# Substitutions in a minibinder against a glycosyltransferase

The starting design was a 72-residue minibinder modelled against a glycosyltransferase family 2 protein from Methanomicrobia.

Target: MCGAKMLFPDGRINSTAICISRSGAAWDRGMGEPDHGPFDSAEEVFGPCAGAALYRRSMLDEIGLFDEDFFLFMEDVDLAFRARLSGWKCMYVPTARVVHIHGGTANEGSDVAVYYGNRNILWYVVKNFPFRTFIFSFPWIIGRNCAVIPYYFWSGKFLTIVRAKVDALKGLPLMIRKRRCINKNVHDRTIEKWIQTWSGVPKS

Starting binder: MRARRDAARSRDDADLREEVKAFELLFRAGLAYAEPSRLFRGRLLFIFQFRNDKGALVEYVFVTSGVELEPR

Computed backbone of the complex, before any changes:
Amino acid sequence: MCGAKMLFPDGRINSTAICISRSGAAWDRGMGEPDHGPFDSAEEVFGPCAGAALYRRSMLDEIGLFDEDFFLFMEDVDLAFRARLSGWKCMYVPTARVVHIHGGTANEGSDVAVYYGNRNILWYVVKNFPFRTFIFSFPWIIGRNCAVIPYYFWSGKFLTIVRAKVDALKGLPLMIRKRRCINKNVHDRTIEKWIQTWSGVPKS
Amino acid sequence: MRARRDAARSRDDADLREEVKAFELLFRAGLAYAEPSRLFRGRLLFIFQFRNDKGALVEYVFVTSGVELEPR
């Protein structure tokens, strides 16, 4: 897999890769930062942001395409994770430059982003986290899932977050079934190096 | 199987370098003139074939949403 340097129209970094955390929260590598320093060099990253991503067709034939049940958000995290579990790697390619004009279908902080983002975090975790990784991450998963309820209550999105959590739980049997179909060809340690402990909560 | 074992190691550094070269060539060749092969849930999919150093034709899928190539 390859990821581009995605820029805001003002030249700041929009995304250079997917970052993942122990709680399951995911974010864009370098978002809001100046386009220099660590972003000047090609490096191995967890996976590409699907705003501008290259996939080898033989990889997609092996692991499948985007999971359509995700609808919006985390479908690129799910795909990257399935690829990593099967032994595929990702490179950030800084010479591939694109300008990201908009939030597309949904803006960050909108009801749509809050609903699908918070529902799909639990889905991709249950589907993809290796067993040892899931057990070790369980306190962070529970902590985040508890913390986002009062957070979105204060943000005026309580009904949205509650609906997201209810629907997340309803979809878990399906995600467990899909988990059984994933090819795991790597040791759990190979995944652990990509999991960050902090920065899983959106900043205002 | 031997093929599965090679696919399970699946992406040595040579394969990743090949993907990087293909991605760089895609952007150098001017993606702005490419027409999308498929629309998938608000994403544009562009299907490309590049010949690798071994002469084999390798197929790639470029996915994008709401982005423009930076002009050269």

All structures and binding changes here were computed, not measured. The binder's second helix lay across target C2, L54, M91, V93 and A96. Its third strand paired with the target backbone at A53, Y55 and R57, and its fourth with target V99. Each round was compared with the parent sequence, the best design up to that point.

## Round 1: F27Y+F62Y

Binder F27 rested on target A96 and V98, and binder F62 on target A52, A53 and L54. Our calculations indicated that F27Y+F62Y was about neutral toward complex formation. Y27 hydrogen-bonded to the target R97 backbone and Y62 kept the old contacts, so both sites seemed to accommodate a hydroxyl.

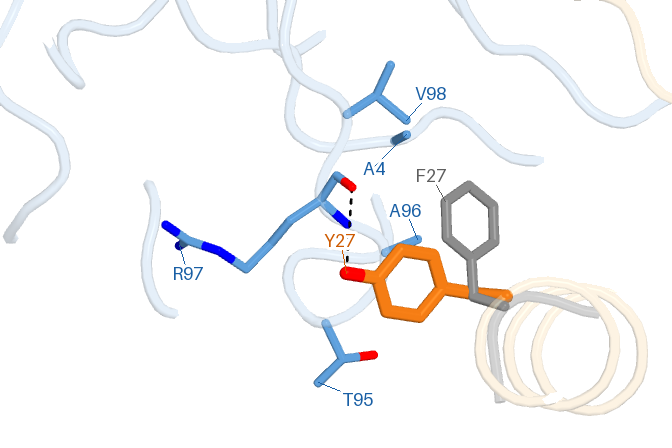
F27Y near target T95, A96 and R97, with the old side chain gray, the new one orange and target residues blue. Only one of the repeated predictions is pictured each time, with dashes for its possible hydrogen bonds; some don't hold up in repeat predictions, and the text doesn't count them.

## Round 2: F23Y+E68G

Binder F23 sat among target C2, G3, A4, L54, V93 and A96, while binder E68 paired with target V99 and touched I101. Carrying F23Y+E68G, the modelled complex appeared about as stable as with the parent sequence. Y23 added a hydrogen bond to the target A52 backbone. G68 lost the packing but kept the backbone pairing, probably this position's main contribution.

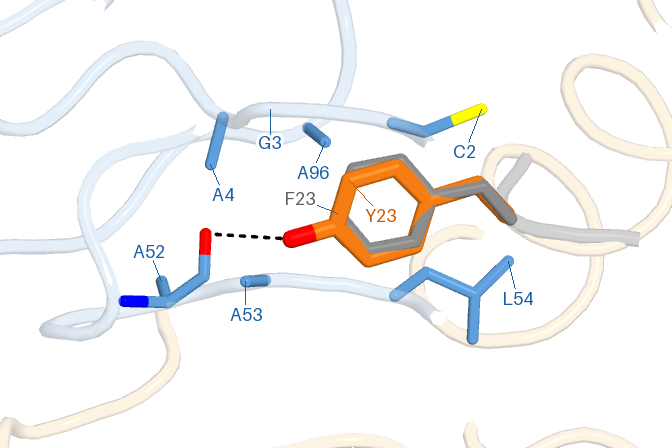
F23Y among target C2, A4, A52 and L54.

## Round 3: E18R+F27N

Binder E18 formed a salt bridge with target R56, and F27 covered target A96 and V98. The sequence containing E18R+F27N was predicted to bind far more loosely. R18 put positive charge beside target R56, while N27 bonded to the target T95 backbone but left V98. Both repulsion and lost nonpolar cover may have contributed.

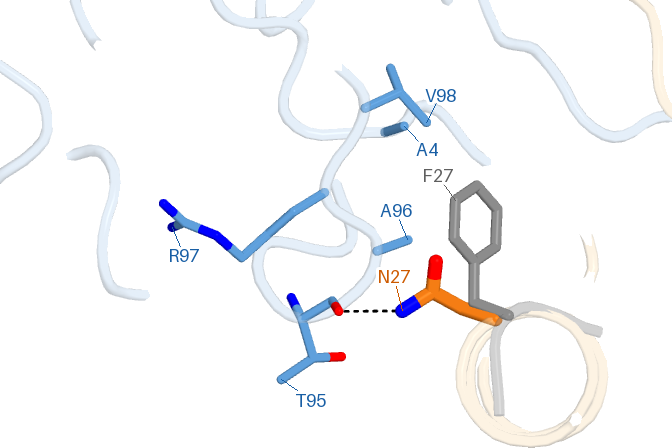
F27N near target T95, A96 and V98.

## Round 4: A8E+E70Q

Binder A8 had no lasting target contact, whereas E70 held target R97 through a backbone bond and a salt bridge. Our model estimated that A8E+E70Q left binding essentially unchanged. E8 only grazed target G87 and N185, and Q70 drifted out of contact, suggesting that the grip of E70 was worth little.

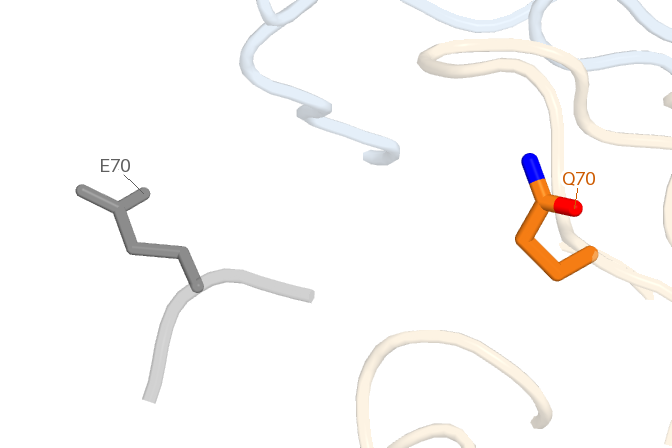
E70Q, with the old binder laid onto the new pose and no target residue near enough to draw.

## Round 5: D15T+Y60A

Binder D15 made a backbone hydrogen bond with target R56, and Y60 lay against target L54 and R56. The binder with D15T+Y60A was predicted to underperform the parent sequence by a wide margin. T15 merely touched target R56, A60 reached only L54, and binder E18 lost its salt bridge. The pair probably dismantled the support around the target's arginine.

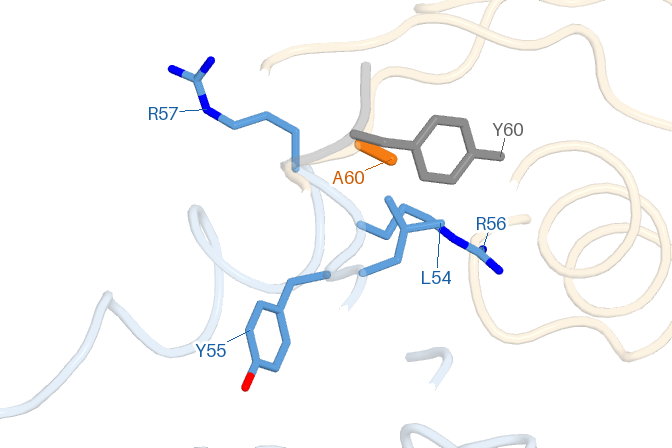
Y60A beside target L54 and R56.

## Round 6: E24Q+E59I

Binder E24 touched target V93 and hydrogen-bonded to T95, while E59 made backbone and ionic bonds with target R57. Our calculations indicated that E24Q+E59I neither favored nor disfavored the complex appreciably. Q24 only brushed its partners, and I59 kept the backbone bond and packing. Neither charge appeared essential.

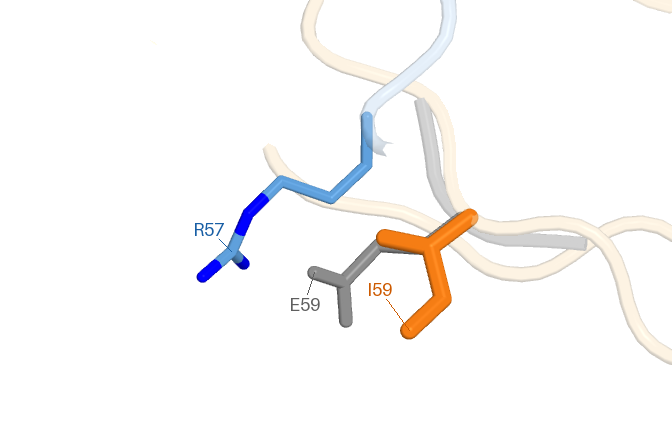
E59I beside target R57.

## Round 7: G66L+E70D

Binder G66 grazed target I101, and E70 engaged target R97. With G66L+E70D, the computed complex appeared roughly as stable as before. L66 found no steady partner and D70 reproduced the glutamate's contacts, consistent with little changing at the interface.

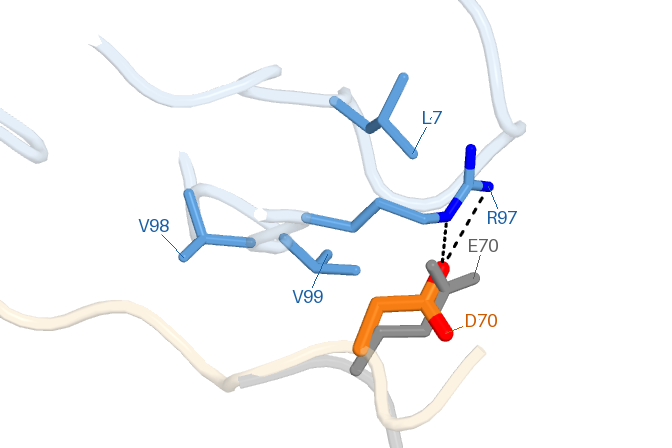
E70D near target R97, V98 and V99.

## Round 8: E19Y+R41H

Binder E19 bonded to the target M1 backbone and formed a salt bridge with R56. Binder R41 formed another with target E68 and touched F71. The sequence containing E19Y+R41H was predicted to bind more loosely. Y19 spread over target M1, C2 and L54 through R56, while H41 scarcely reached its partners. The added packing apparently did not repay the lost charge pairing.

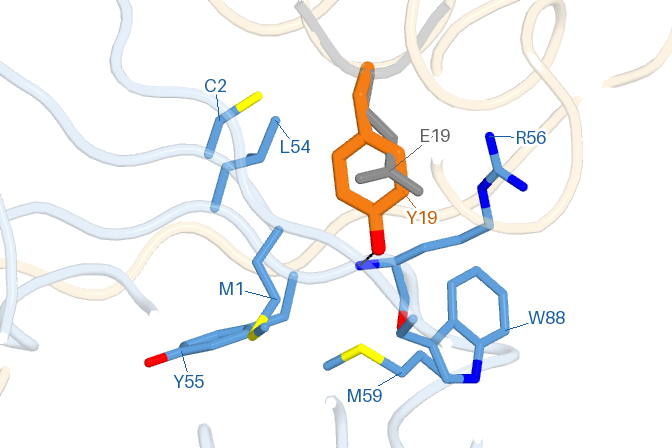
E19Y among target M1, C2, L54, Y55 and R56.

## Round 9: D13T+V63Y

Binder D13 formed a salt bridge with target K89, while V63 paired with target A53 and nestled against Y55 and F66. Our model estimated that D13T+V63Y diminished binding. T13 lost contact, and Y63 gained no new partners. The missing salt bridge or crowding by the larger ring could have been responsible.

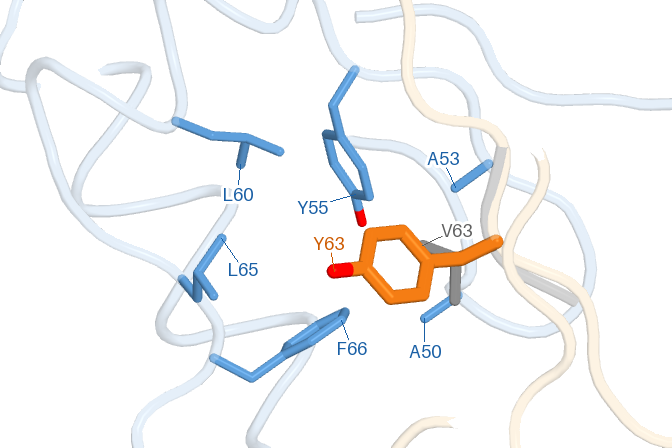
V63Y near target A53, Y55 and F66.

## Round 10: A8S+E70I

Binder A8 had no steady partner, and E70 contacted only target R97. The binder with A8S+E70I was predicted to outbind the parent sequence, and replaced it. S8 remained unengaged. I70 gave up the salt bridge but kept the backbone bond and packed across target R97, V98 and V99. Nonpolar cover of this strand was the likelier explanation, although neither substitution was tested alone.

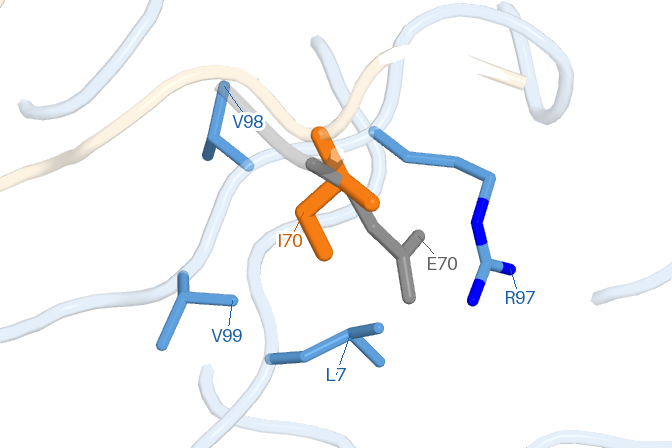
I70 replacing glutamate near target R97, V98 and V99.

## Round 11: R11Q+F27M

Binder R11 formed a salt bridge with target E62 and lay along S86 through W88. Binder F27 now covered target A96 through V98. Our calculations indicated that R11Q+F27M was roughly neutral for association. Q11 bonded to the backbones of target G87 and K89, perhaps offsetting the lost salt bridges of binder R11 and D13. M27 touched only target A96, so a ring seemed dispensable there.

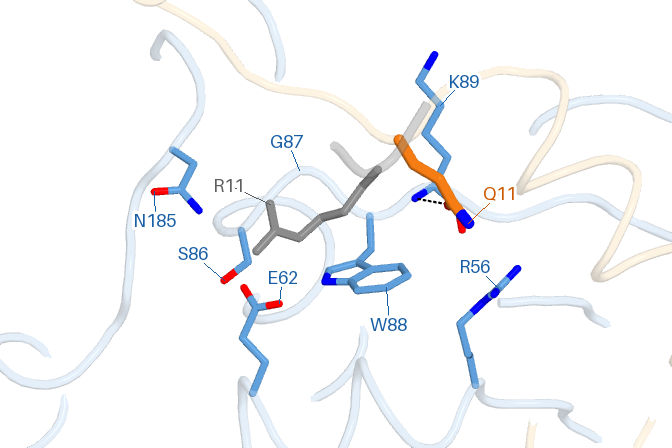
R11Q near target E62, G87, W88 and K89.

## Round 12: F40Y+S65R

Binder F40 leaned on target F66 and E68, and S65 made a backbone bond with target G51. Carrying F40Y+S65R, the modelled complex appeared more stable, and this became the parent sequence. Y40 packed against target L65 and F66 and hydrogen-bonded to target E68. R65 kept the backbone bond and added a salt bridge with target E75. Each offered a partner to an acidic side chain, so either or both may have helped.

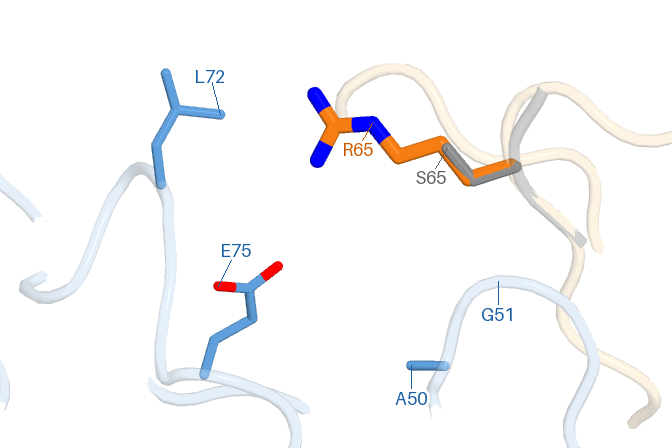
S65R near target G51 and E75.

## Round 13: F48I+L69Y

Binder F48 touched target L54, while L69 skimmed target R97 and V98. The sequence containing F48I+L69Y was predicted to bind less tightly. I48 lost contact and Y69 only grazed target R97. Reduced cover of target L54 was a plausible cause, though the binder's own packing may also have suffered.

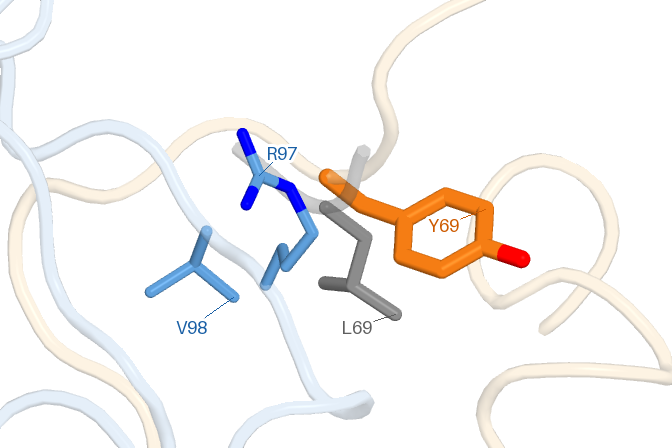
L69Y near target R97 and V98.

## Round 14: D12T+E68R

Binder D12 had no stable contact, and binder E68 paired with target V99 and touched I101. Our model estimated that D12T+E68R made little difference to binding. T12 stayed unengaged and R68 kept the same contacts despite its reversed charge, again suggesting a mainly backbone role.

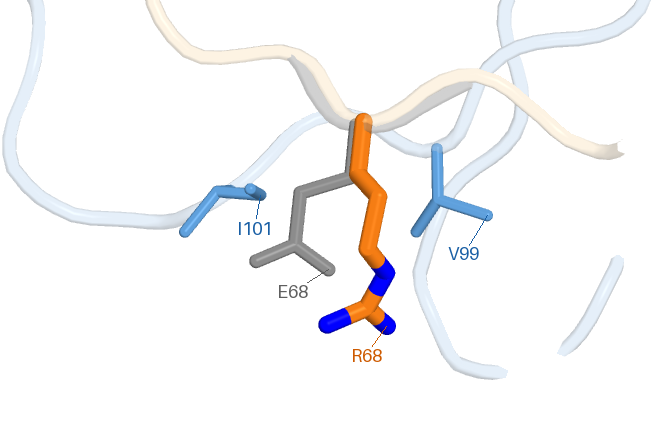
E68R beside target V99 and I101.

## Round 15: F23L+E68R

Binder F23 spanned target C2 through A4, L54, V93 and A96, and binder E68 lay along target V99 and I101. The binder with F23L+E68R was predicted to roughly match the parent sequence. R68 behaved as before, and L23 retained target L54, V93 and A96. That nonpolar contact may have sufficed, perhaps aided by a new salt bridge from binder D15 to target R56.

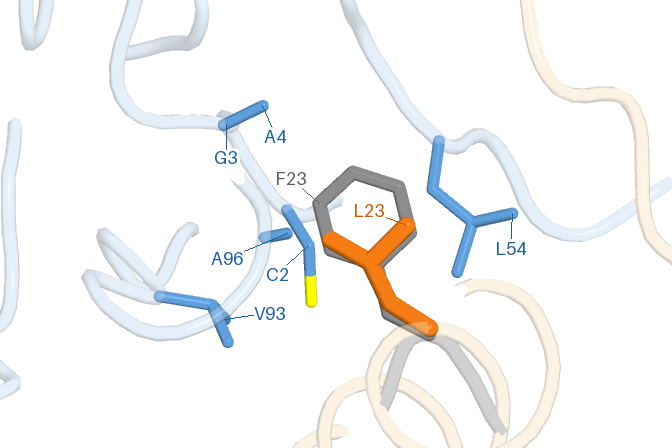
F23L near target L54, V93 and A96.

## Round 16: E19D+F27V

Binder E19 linked target M1 and R56, and F27 covered target A96 through V98. Our calculations indicated that E19D+F27V disfavored complex formation. D19 kept the salt bridge but lost the bond to target M1, and V27 touched only target A96. M27 had been tolerated with that same contact, which pointed toward the shorter acid, though valine's small size and poor fit in helices could also have mattered.

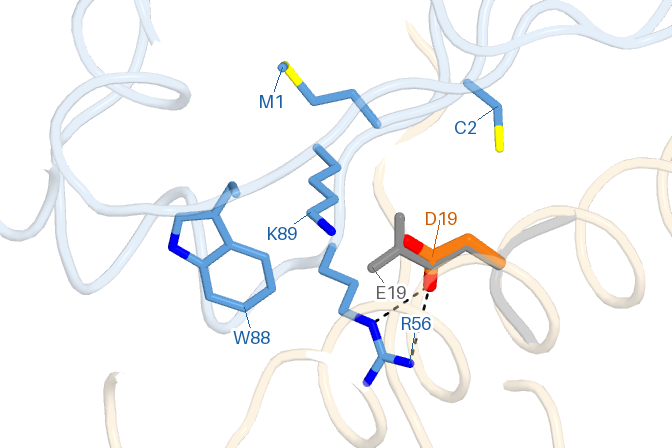
E19D near target M1 and R56.

## The final design and what the target wants

The best design came from round 12 and carried A8S+F40Y+S65R+E70I. It was predicted to bind far better than the starting design, with a confidently modelled interface.

Final binder: MRARRDASRSRDDADLREEVKAFELLFRAGLAYAEPSRLYRGRLLFIFQFRNDKGALVEYVFVTRGVELIPR

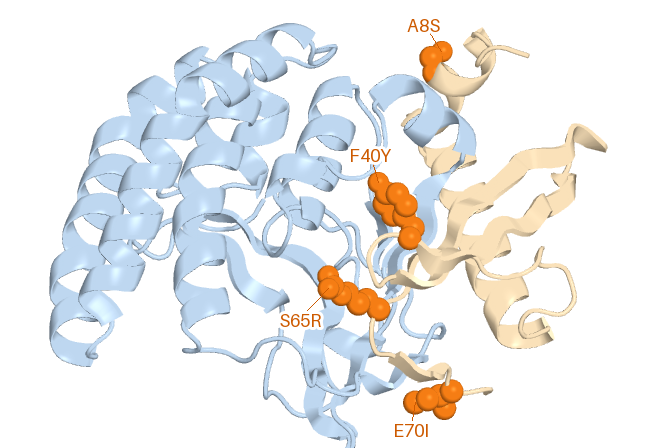
The final complex, with the target pale blue, the binder pale orange and side chains that differ from the start as orange spheres.

The predictions favored a binder that paired its backbone with the target at binder positions 59, 61, 63, 65, 68 and 70, and set largely nonpolar side chains over the neighboring surface. Binder position 23 accepted phenylalanine, tyrosine or leucine, and position 27 phenylalanine, tyrosine or methionine. Isoleucine at 70 suited the target's valine-rich strand, while the side chain at 68 mattered little.

Around target R56 and L54, the predictions favored keeping binder E18, E19, F48 and Y60. Facing target E68 and E75, they favored a hydrogen-bonding ring at binder 40 and arginine at 65, alongside the existing R41 and R43.

The changes to avoid were positive charge beside target R56, smaller side chains at binder 19, 27, 48 or 60 (leaving aside methionine at 27), added bulk at 63 or 69, and loss of the charges at 13 or 41. Each was tested only as half of a pair, so its individual cost remained an inference.